# Editing a minibinder against a GPW/gp25 family protein

The target is a GPW/gp25 family protein from Deefgea.

Target sequence: MDVTEIQSSEWSMALGQFDRVVEAFADVDQCLRIIIRTPKGSDPHRPLFGCDIWQHLDKPINQVRPLVIRELIDALSMWEPRIMLLRIEVEAADLHWLNFKIVWQPAAGGEPRQTEVFYRE

Starting binder sequence: SRREEVEMFLKALREQLKKAKKKEKPPKEVLRDLIKTAREKMDDKNARKELVRSLERLLKEFEKSNFDRSDLIFFLRELIKVLEKNFINN

Backbone model:
Amino acid sequence: MDVTEIQSSEWSMALGQFDRVVEAFADVDQCLRIIIRTPKGSDPHRPLFGCDIWQHLDKPINQVRPLVIRELIDALSMWEPRIMLLRIEVEAADLHWLNFKIVWQPAAGGEPRQTEVFYRE
Amino acid sequence: SRREEVEMFLKALREQLKKAKKKEKPPKEVLRDLIKTAREKMDDKNARKELVRSLERLLKEFEKSNFDRSDLIFFLRELIKVLEKNFINN
Repeated sequence: MDVTEIQSSEWSMALGQFDRVVEAFADVDQCLRIIIRTPKGSDPHRPLFGCDIWQHLDKPINQVRPLVIRELIDALSMWEPRIMLLRIEVEAADLHWLNFKIVWQPAAGGEPRQTEVFYRE
Repeated sequence: SRREEVEMFLKALREQLKKAKKKEKPPKEVLRDLIKTAREKMDDKNARKELVRSLERLLKEFEKSNFDRSDLIFFLRELIKVLEKNFINN
């Protein structure tokens, strides 16, 4: 093993650590968005996968918020085991849009993070 | 030296992190400027190659709208920690 191979390995190892953190969080964020945006029954291999937020969208935001929060907690807890949910906020964003702020931390430990999801009917 | 080169890039990271925290610059622009710095000012071929690759991968995630400003701040802090651990502080 020569000095060049050792030096290349140091940079690859260092940036590999960083890349893996980025990849893990990108995958979690994507999975959260998929769970939230997929109506139950849409995946024939997993008929219970997803979330039925659409059932509540014809109501005023104050009536719908607790129902959507319950749906989100149930779905995310069941289908994304890599996280621990800390807080979910649901607000009207614009006409026909909801904004979900999912505050979570890695189940293996780590700092709290958030994923913001814009949801349209 | 390697240390001097890493410390130069860490300075650039901290400056961009400050601008991101103050909302003076959009996240994608922060990453593009860091990539430019790596390409223009890192003399070590391995350092330049790996930094650019990792930053471009991260930029691609922001182009897909997978991350926001708070994620950028977190990732820049993580990059600073990784570089310090591996090249400065052991």

All structures and binding effects here are computed estimates that only experiments could confirm.

## 1. Glu50→Lys + Phe67→Val

Is editing the binder with Glu50→Lys + Phe67→Val favourable for binding?

Result: No, it is predicted to be strongly unfavourable. In the starting design, Glu50 lies against target Trp11, Ser12 and Leu15, while Phe67, in a loop, covers target Val22, Phe25 and Ala26. The variant cannot be placed reliably on the target, and either the reversed charge or the lost ring could be responsible. The starting design remains the best design so far.

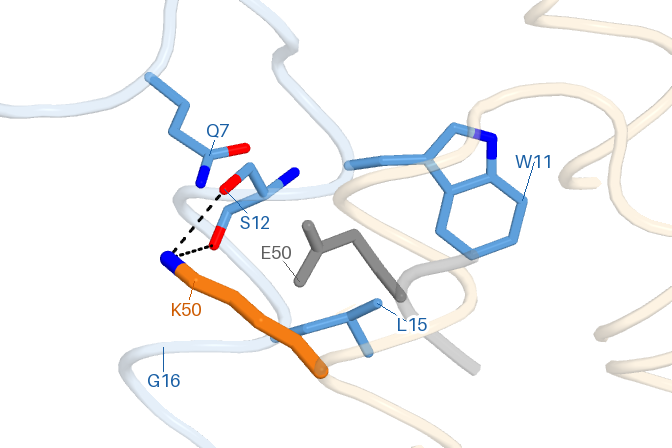
Glu50→Lys, with the old side chain in gray, the new one in orange and target residues, including Trp11, Ser12 and Leu15, in blue. Here and below, any dashes link polar atoms that lie close in one sampled model; the text follows the consensus of the predictions, so the two can differ.

## 2. Asn46→Asp + Asn66→Pro + Asp71→Lys

A quick check on Asn46→Asp + Asn66→Pro + Asp71→Lys: gain, loss, or wash?

Result: A predicted gain. On helix 3, Asp46 adds a hydrogen bond to target Ser8. On helix 4, Lys71 gives up a salt bridge to target Arg113 and sits near the target's positive Arg33, but it ends a like-charge pairing with target Asp29 and rests on target Phe25. Pro66 makes no lasting contact, though it may stiffen its loop. No edit can be credited alone, and all three carry forward.

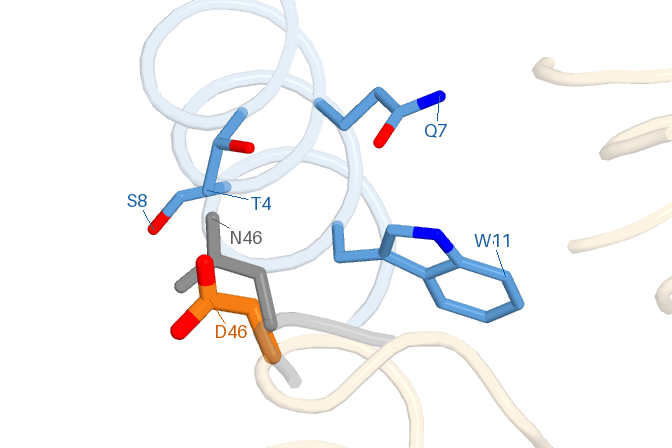
Asn46→Asp beside target Thr4, Gln7, Ser8 and Trp11.

## 3. Asp46→Tyr + Phe74→Ile

Does Asp46→Tyr + Phe74→Ile make the binder less effective?

Result: Yes, it is predicted to bind less well. Tyr46 touches target Thr4 and Ser8 but lacks the aspartate's hydrogen bond. On helix 4, Ile74 still meets target Arg113 but no longer reaches target Val21, which suggests that the longer ring is useful. Neither edit is kept.

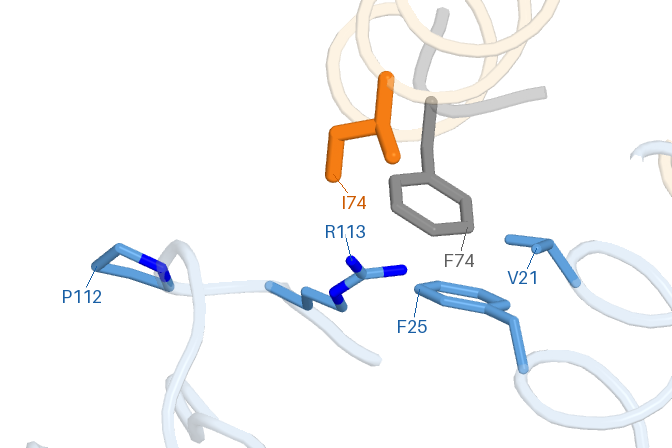
Phe74→Ile with target Val21, Phe25 and Arg113.

## 4. Glu50→Arg + Leu58→Glu + Glu78→Ala

Would you call Glu50→Arg + Leu58→Glu + Glu78→Ala a favourable change?

Result: No, predicted binding is far worse, and the edits are dropped. Arg50 forms a salt bridge with target Asp19 but leaves target Trp11 and Ser12. Glu58 only grazes target Val22, where leucine covered both it and Phe18, and Ala78 loses target Val21. Placing a charge on this nonpolar patch while covering less of it probably costs more than the salt bridge returns.

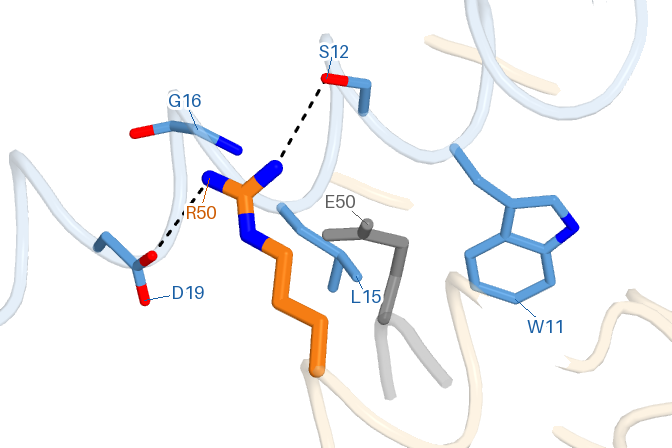
Glu50→Arg near target Trp11, Ser12, Leu15 and Asp19.

## 5. Ala47→Phe + Ser70→Asn + Phe74→Leu

Is Ala47→Phe + Ser70→Asn + Phe74→Leu a gain, a loss, or a wash?

Result: A computed loss, so the variant is set aside. Phe47 touches target Trp11 as alanine did, but binder Met42 and Leu51 lose that ring, perhaps through crowding. Asn70 preserves the hydrogen bond to target Gln114. Leu74, like isoleucine before it, falls short of target Val21.

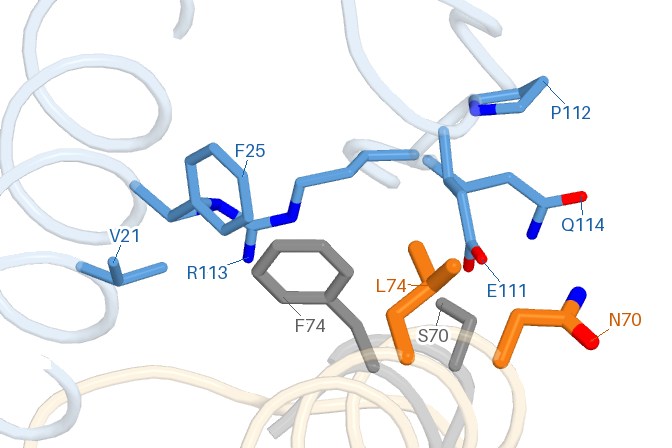
Phe74→Leu and Ser70→Asn with target Val21, Arg113 and Gln114.

## 6. Ser54→Ile + Lys81→Arg

Does Ser54→Ile + Lys81→Arg render the binder less effective?

Result: No, it is predicted to be about equally effective. On helix 3, Ile54 stays against target Phe18 and trades a hydrogen bond to target Asp19 for simple contact. Arg81 retains the lysine's salt bridge to target Glu111. With no clear advantage, variant 2 remains the best design so far.

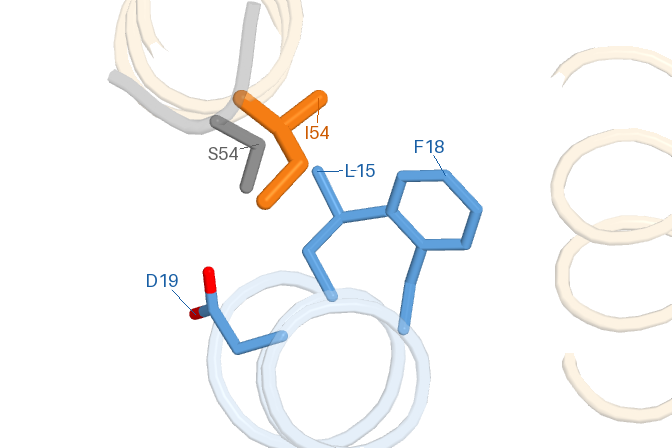
Ser54→Ile beside target Leu15, Phe18 and Asp19.

## 7. Ser70→Thr + Leu79→Met

Could you say whether Ser70→Thr + Leu79→Met is favourable for binding?

Result: Yes, the prediction is favourable. Both edits lie on helix 4. Thr70 stays against target Gln114 without serine's hydrogen bond, and Met79 meets target Phe18 as leucine did, its flexible chain perhaps fitting the ring better.

These local contacts do not clearly explain the gain. Farther away, binder Glu5, Asp44 and Glu50 form new hydrogen bonds to target Gln7, Ser8 and Ser12 respectively, while binder Asp46 leaves target Ser8, so the interface may have settled differently. This becomes the best design so far.

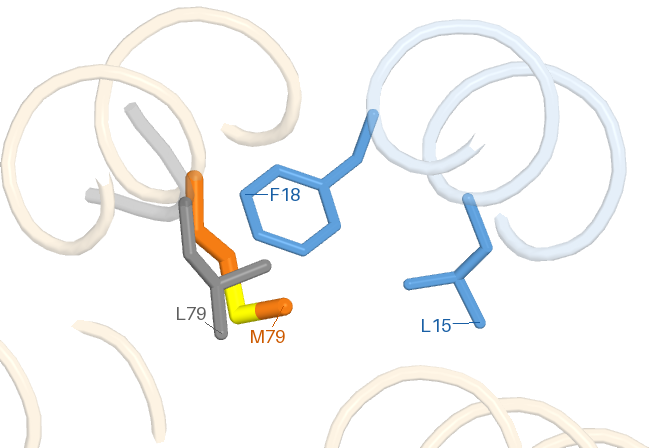
Leu79→Met with target Leu15 and Phe18.

## 8. Lys64→Glu + Phe75→Met

A quick check on Lys64→Glu + Phe75→Met: gain, loss, or wash?

Result: A predicted loss, and neither edit is kept. In the loop, where Lys64 merely touched target Arg33, Glu64 forms salt bridges with target Arg33 and Arg37. Met75 holds target Val22 and Phe25 but loses target Phe18, and binder Arg57 loses its salt bridge to target Asp19. The new charge pairs apparently cannot offset these central losses.

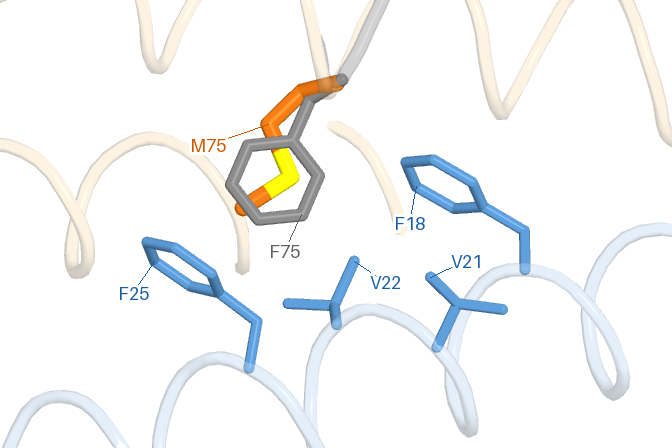
Phe75→Met among target Phe18, Val21, Val22 and Phe25.

## 9. Leu58→Met + Asp68→Asn + Phe87→Leu

Does Leu58→Met + Asp68→Asn + Phe87→Leu weaken the binder?

Result: Yes, predicted binding is much weaker, and the variant is discarded. Beforehand, Leu58 rests on target Phe18, Asp68 hydrogen-bonds to target Gln114, and Phe87 covers target Glu10 and Trp11. Each edit looks conservative, yet together they leave no dependable model of the complex, so the cause cannot be traced.

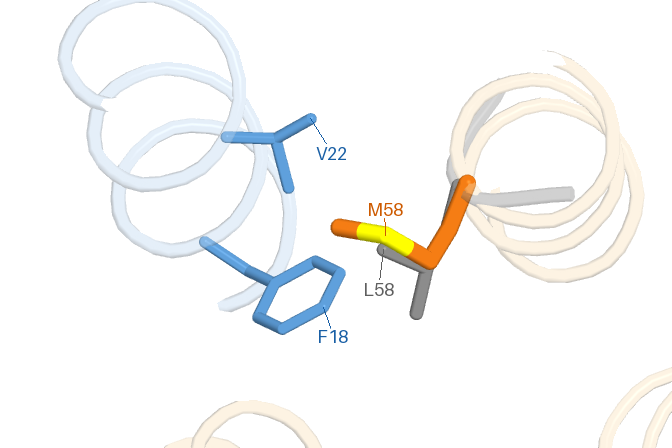
Leu58→Met near target Phe18 and Val22, with the variant overlaid on the earlier design.

## 10. Glu50→Gln + Ser65→Asp

Is Glu50→Gln + Ser65→Asp a favourable change?

Result: No, it is computed to be very unfavourable and is not kept. Gln50 touches target Ser12 without glutamate's hydrogen bond. Asp65 hardly reaches target Glu116, where serine sat, and binder Asp68 loses its hydrogen bond to target Gln114. Repulsion between the acidic side chains may shift this loop.

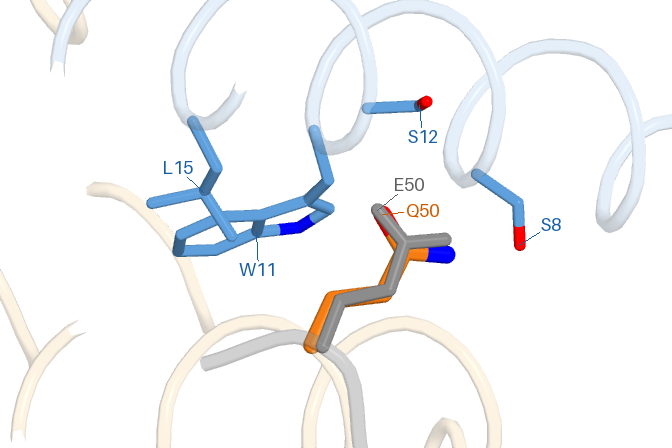
Glu50→Gln with target Ser8, Trp11, Ser12 and Leu15.

## 11. Arg2→Asn + Asp68→Tyr + Phe74→Glu

What about Arg2→Asn + Asp68→Tyr + Phe74→Glu: gain, loss, or wash?

Result: A large predicted loss, and the edits are dropped. They replace Arg2, which pairs with target Glu10; Asp68, which hydrogen-bonds to target Gln114; and Phe74, which spans target Val21, Glu111 and Arg113. No trustworthy bound arrangement emerges, plausibly because both ends of the interface are disturbed at once.

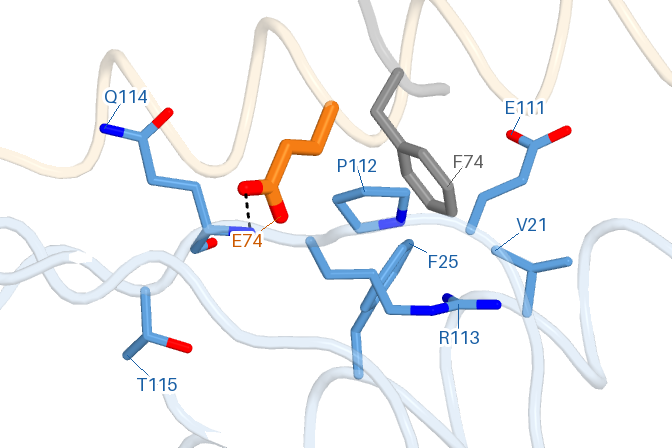
Phe74→Glu with target Val21, Phe25, Glu111 and Arg113.

## 12. Ser54→Ile + Lys71→Asp

Does Ser54→Ile + Lys71→Asp leave the binder less effective?

Result: Yes, far less effective in the prediction, so neither edit stays. The variant's placement is uncertain, but it gives up the Ser54 hydroxyl that bonds to target Asp19 and the Lys71 chain that lies on target Phe25. Ile54 was tolerated in variant 6, which casts suspicion on an acid returning near target Asp29. However, the starting design docks with Asp71, so the combination may matter.

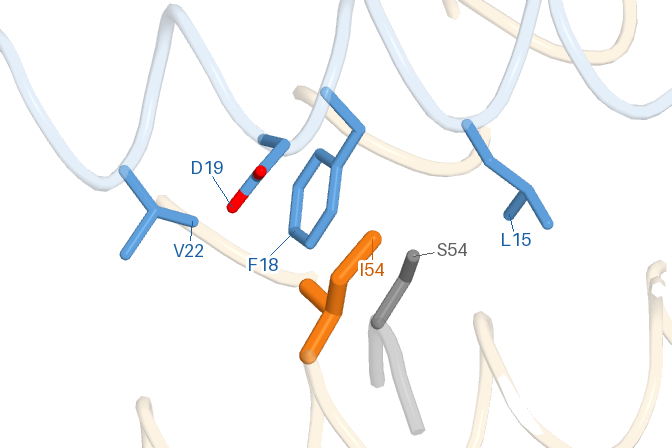
Ser54→Ile with target Leu15, Phe18, Asp19 and Val22.

## 13. Lys71→Arg + Leu83→Phe + Lys85→Val

Would you expect Lys71→Arg + Leu83→Phe + Lys85→Val to favour binding?

Result: No, modelled binding is far worse, and the variant is set aside. Arg71 leaves target Phe25 while staying near the target's positive Arg33. Phe83 keeps target Trp11 and adds target Leu15, and position 85 has little contact either way. Hydrogen bonds to target Gln7 and Ser8 disappear, so the added bulk may displace the binder.

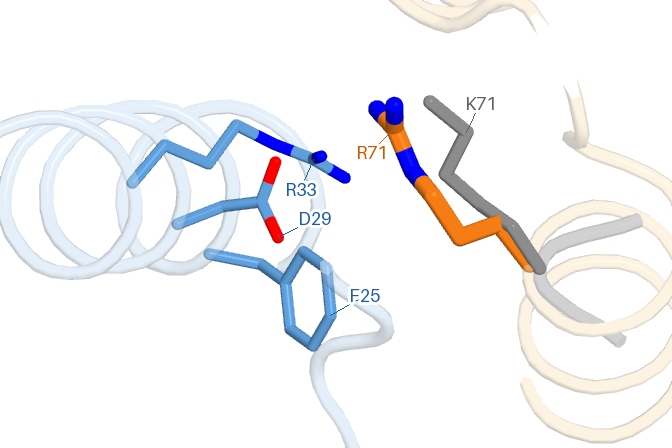
Lys71→Arg near target Phe25, Asp29 and Arg33, with the earlier binder overlaid on the new pose.

## 14. Glu61→Ile + Phe74→Asn + Met79→Thr

Is Glu61→Ile + Phe74→Asn + Met79→Thr a gain, a loss, or a wash?

Result: A large computed loss, and nothing carries forward. In the best design so far, Glu61, Phe74 and Met79 touch target Val22, Val21 and Phe18 respectively. The variant has no convincing docked position, but the small, polar Asn74 and Thr79 would probably cover this greasy surface poorly.

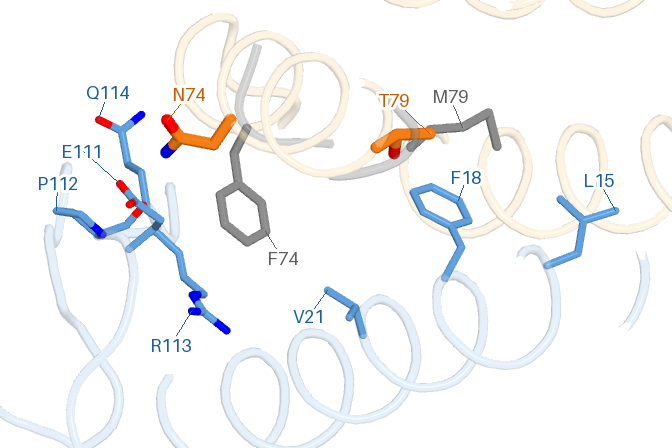
Phe74→Asn and Met79→Thr near target Phe18, Val21 and Arg113, with the variant overlaid on the earlier design.

## 15. Lys64→Glu + Lys71→Arg + Asn86→Ser

Does Lys64→Glu + Lys71→Arg + Asn86→Ser make the binder less effective?

Result: Yes, it is expected to bind much less well and is not kept. Arg71 holds target Phe25 and adds a salt bridge to target Asp29. However, Glu64 leaves target Arg33 and finds no stable partner this time, and the shorter Ser86 loses the hydrogen bond to target Gln17. The bonds to target Gln7 and Ser8 also vanish, and these losses may outweigh the new bridge.

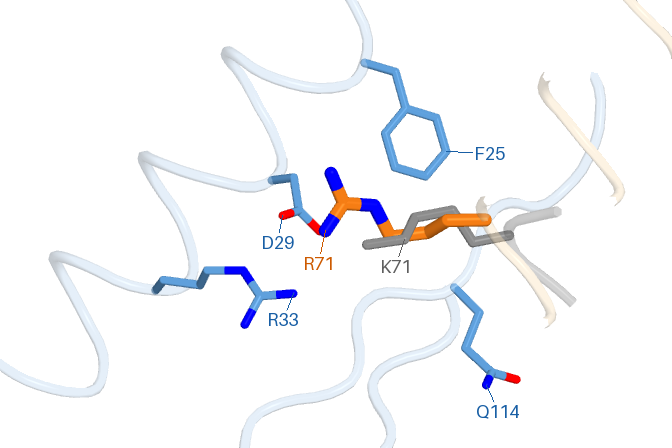
Lys71→Arg with target Phe25, Asp29, Arg33 and Gln114.

## 16. Val6→Leu + Leu51→Asp

Could you say whether Val6→Leu + Leu51→Asp is favourable?

Result: No, the prediction is strongly unfavourable, and both edits are dropped. Val6, on helix 1, and Leu51, on helix 3, both contact target Trp11, and Leu51 also meets target Leu15. The new contacts cannot be modelled reliably, but burying aspartate's charge among these nonpolar groups is the likelier problem.

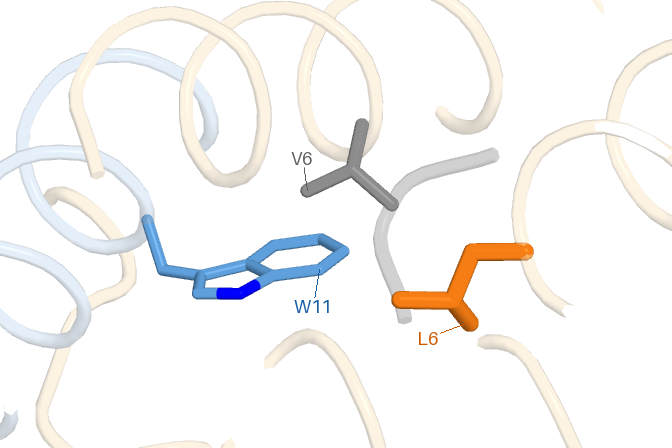
Val6→Leu beside target Trp11, with the variant overlaid on the earlier design.

## 17. Leu51→Phe + Phe74→Trp

A quick check on Leu51→Phe + Phe74→Trp: gain, loss, or wash?

Result: A large predicted loss, so the variant is discarded. Both edits enlarge side chains already in contact, Leu51 with target Trp11 and Leu15, and Phe74 with target Val21, Glu111 and Arg113. Overcrowding is plausible, though there is no reliable complex to confirm it.

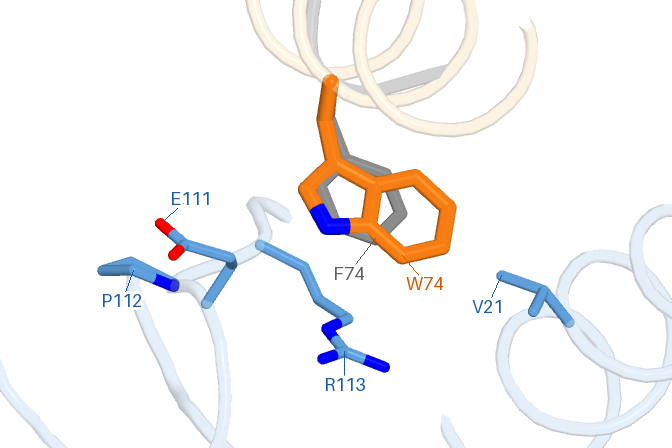
Phe74→Trp near target Val21, Glu111 and Arg113, with the variant overlaid on the earlier design.

## What this target wants from a binder

The overall best is variant 7, predicted to bind far better than the start, with a confidently modelled interface. It carries Asn46→Asp + Asn66→Pro + Ser70→Thr + Asp71→Lys + Leu79→Met.

Final sequence: SRREEVEMFLKALREQLKKAKKKEKPPKEVLRDLIKTAREKMDDKDARKELVRSLERLLKEFEKSPFDRTKLIFFLREMIKVLEKNFINN

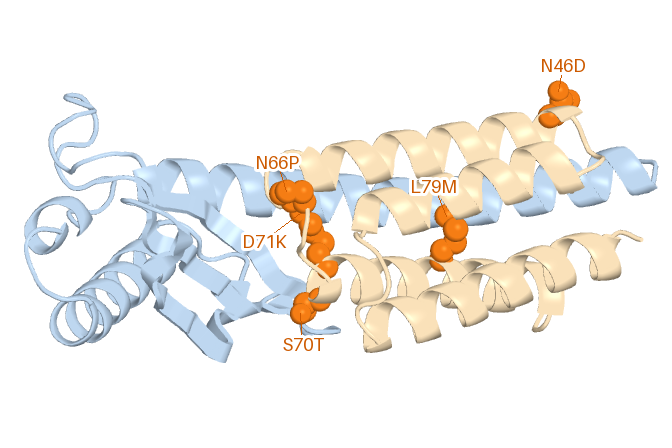
The whole final complex, with the target in pale blue, the binder in pale orange and side chains that differ from the start as orange spheres.

The predictions favour well-fitted nonpolar cover of the target's helical face. Binder Val6, Met42, Ala47, Leu51, Leu83 and Phe87 surround target Trp11. Binder Leu58, Phe74, Phe75 and Met79, helped by Lys71 and Glu78, cover target Phe18, Val21, Val22 and Phe25.

Around this core, they favour matched polar partners. Binder Arg2 and Arg57 pair with target Glu10 and Asp19. The binder's acidic Glu5, Asp44 and Glu50 hydrogen-bond to target Gln7, Ser8 and Ser12, and its Ser54 and Asn86 to target Asp19 and Gln17.

Because the edits come in groups, preferences at single positions are inferences. Still, every variant that replaces binder Glu50, Leu51, Leu58 or Phe74 fares worse, as does every one that replaces Lys71. The predictions favour keeping these side chains, and avoiding new charges or extra bulk in the core, as well as salt bridges gained at the expense of existing packing and hydrogen bonds.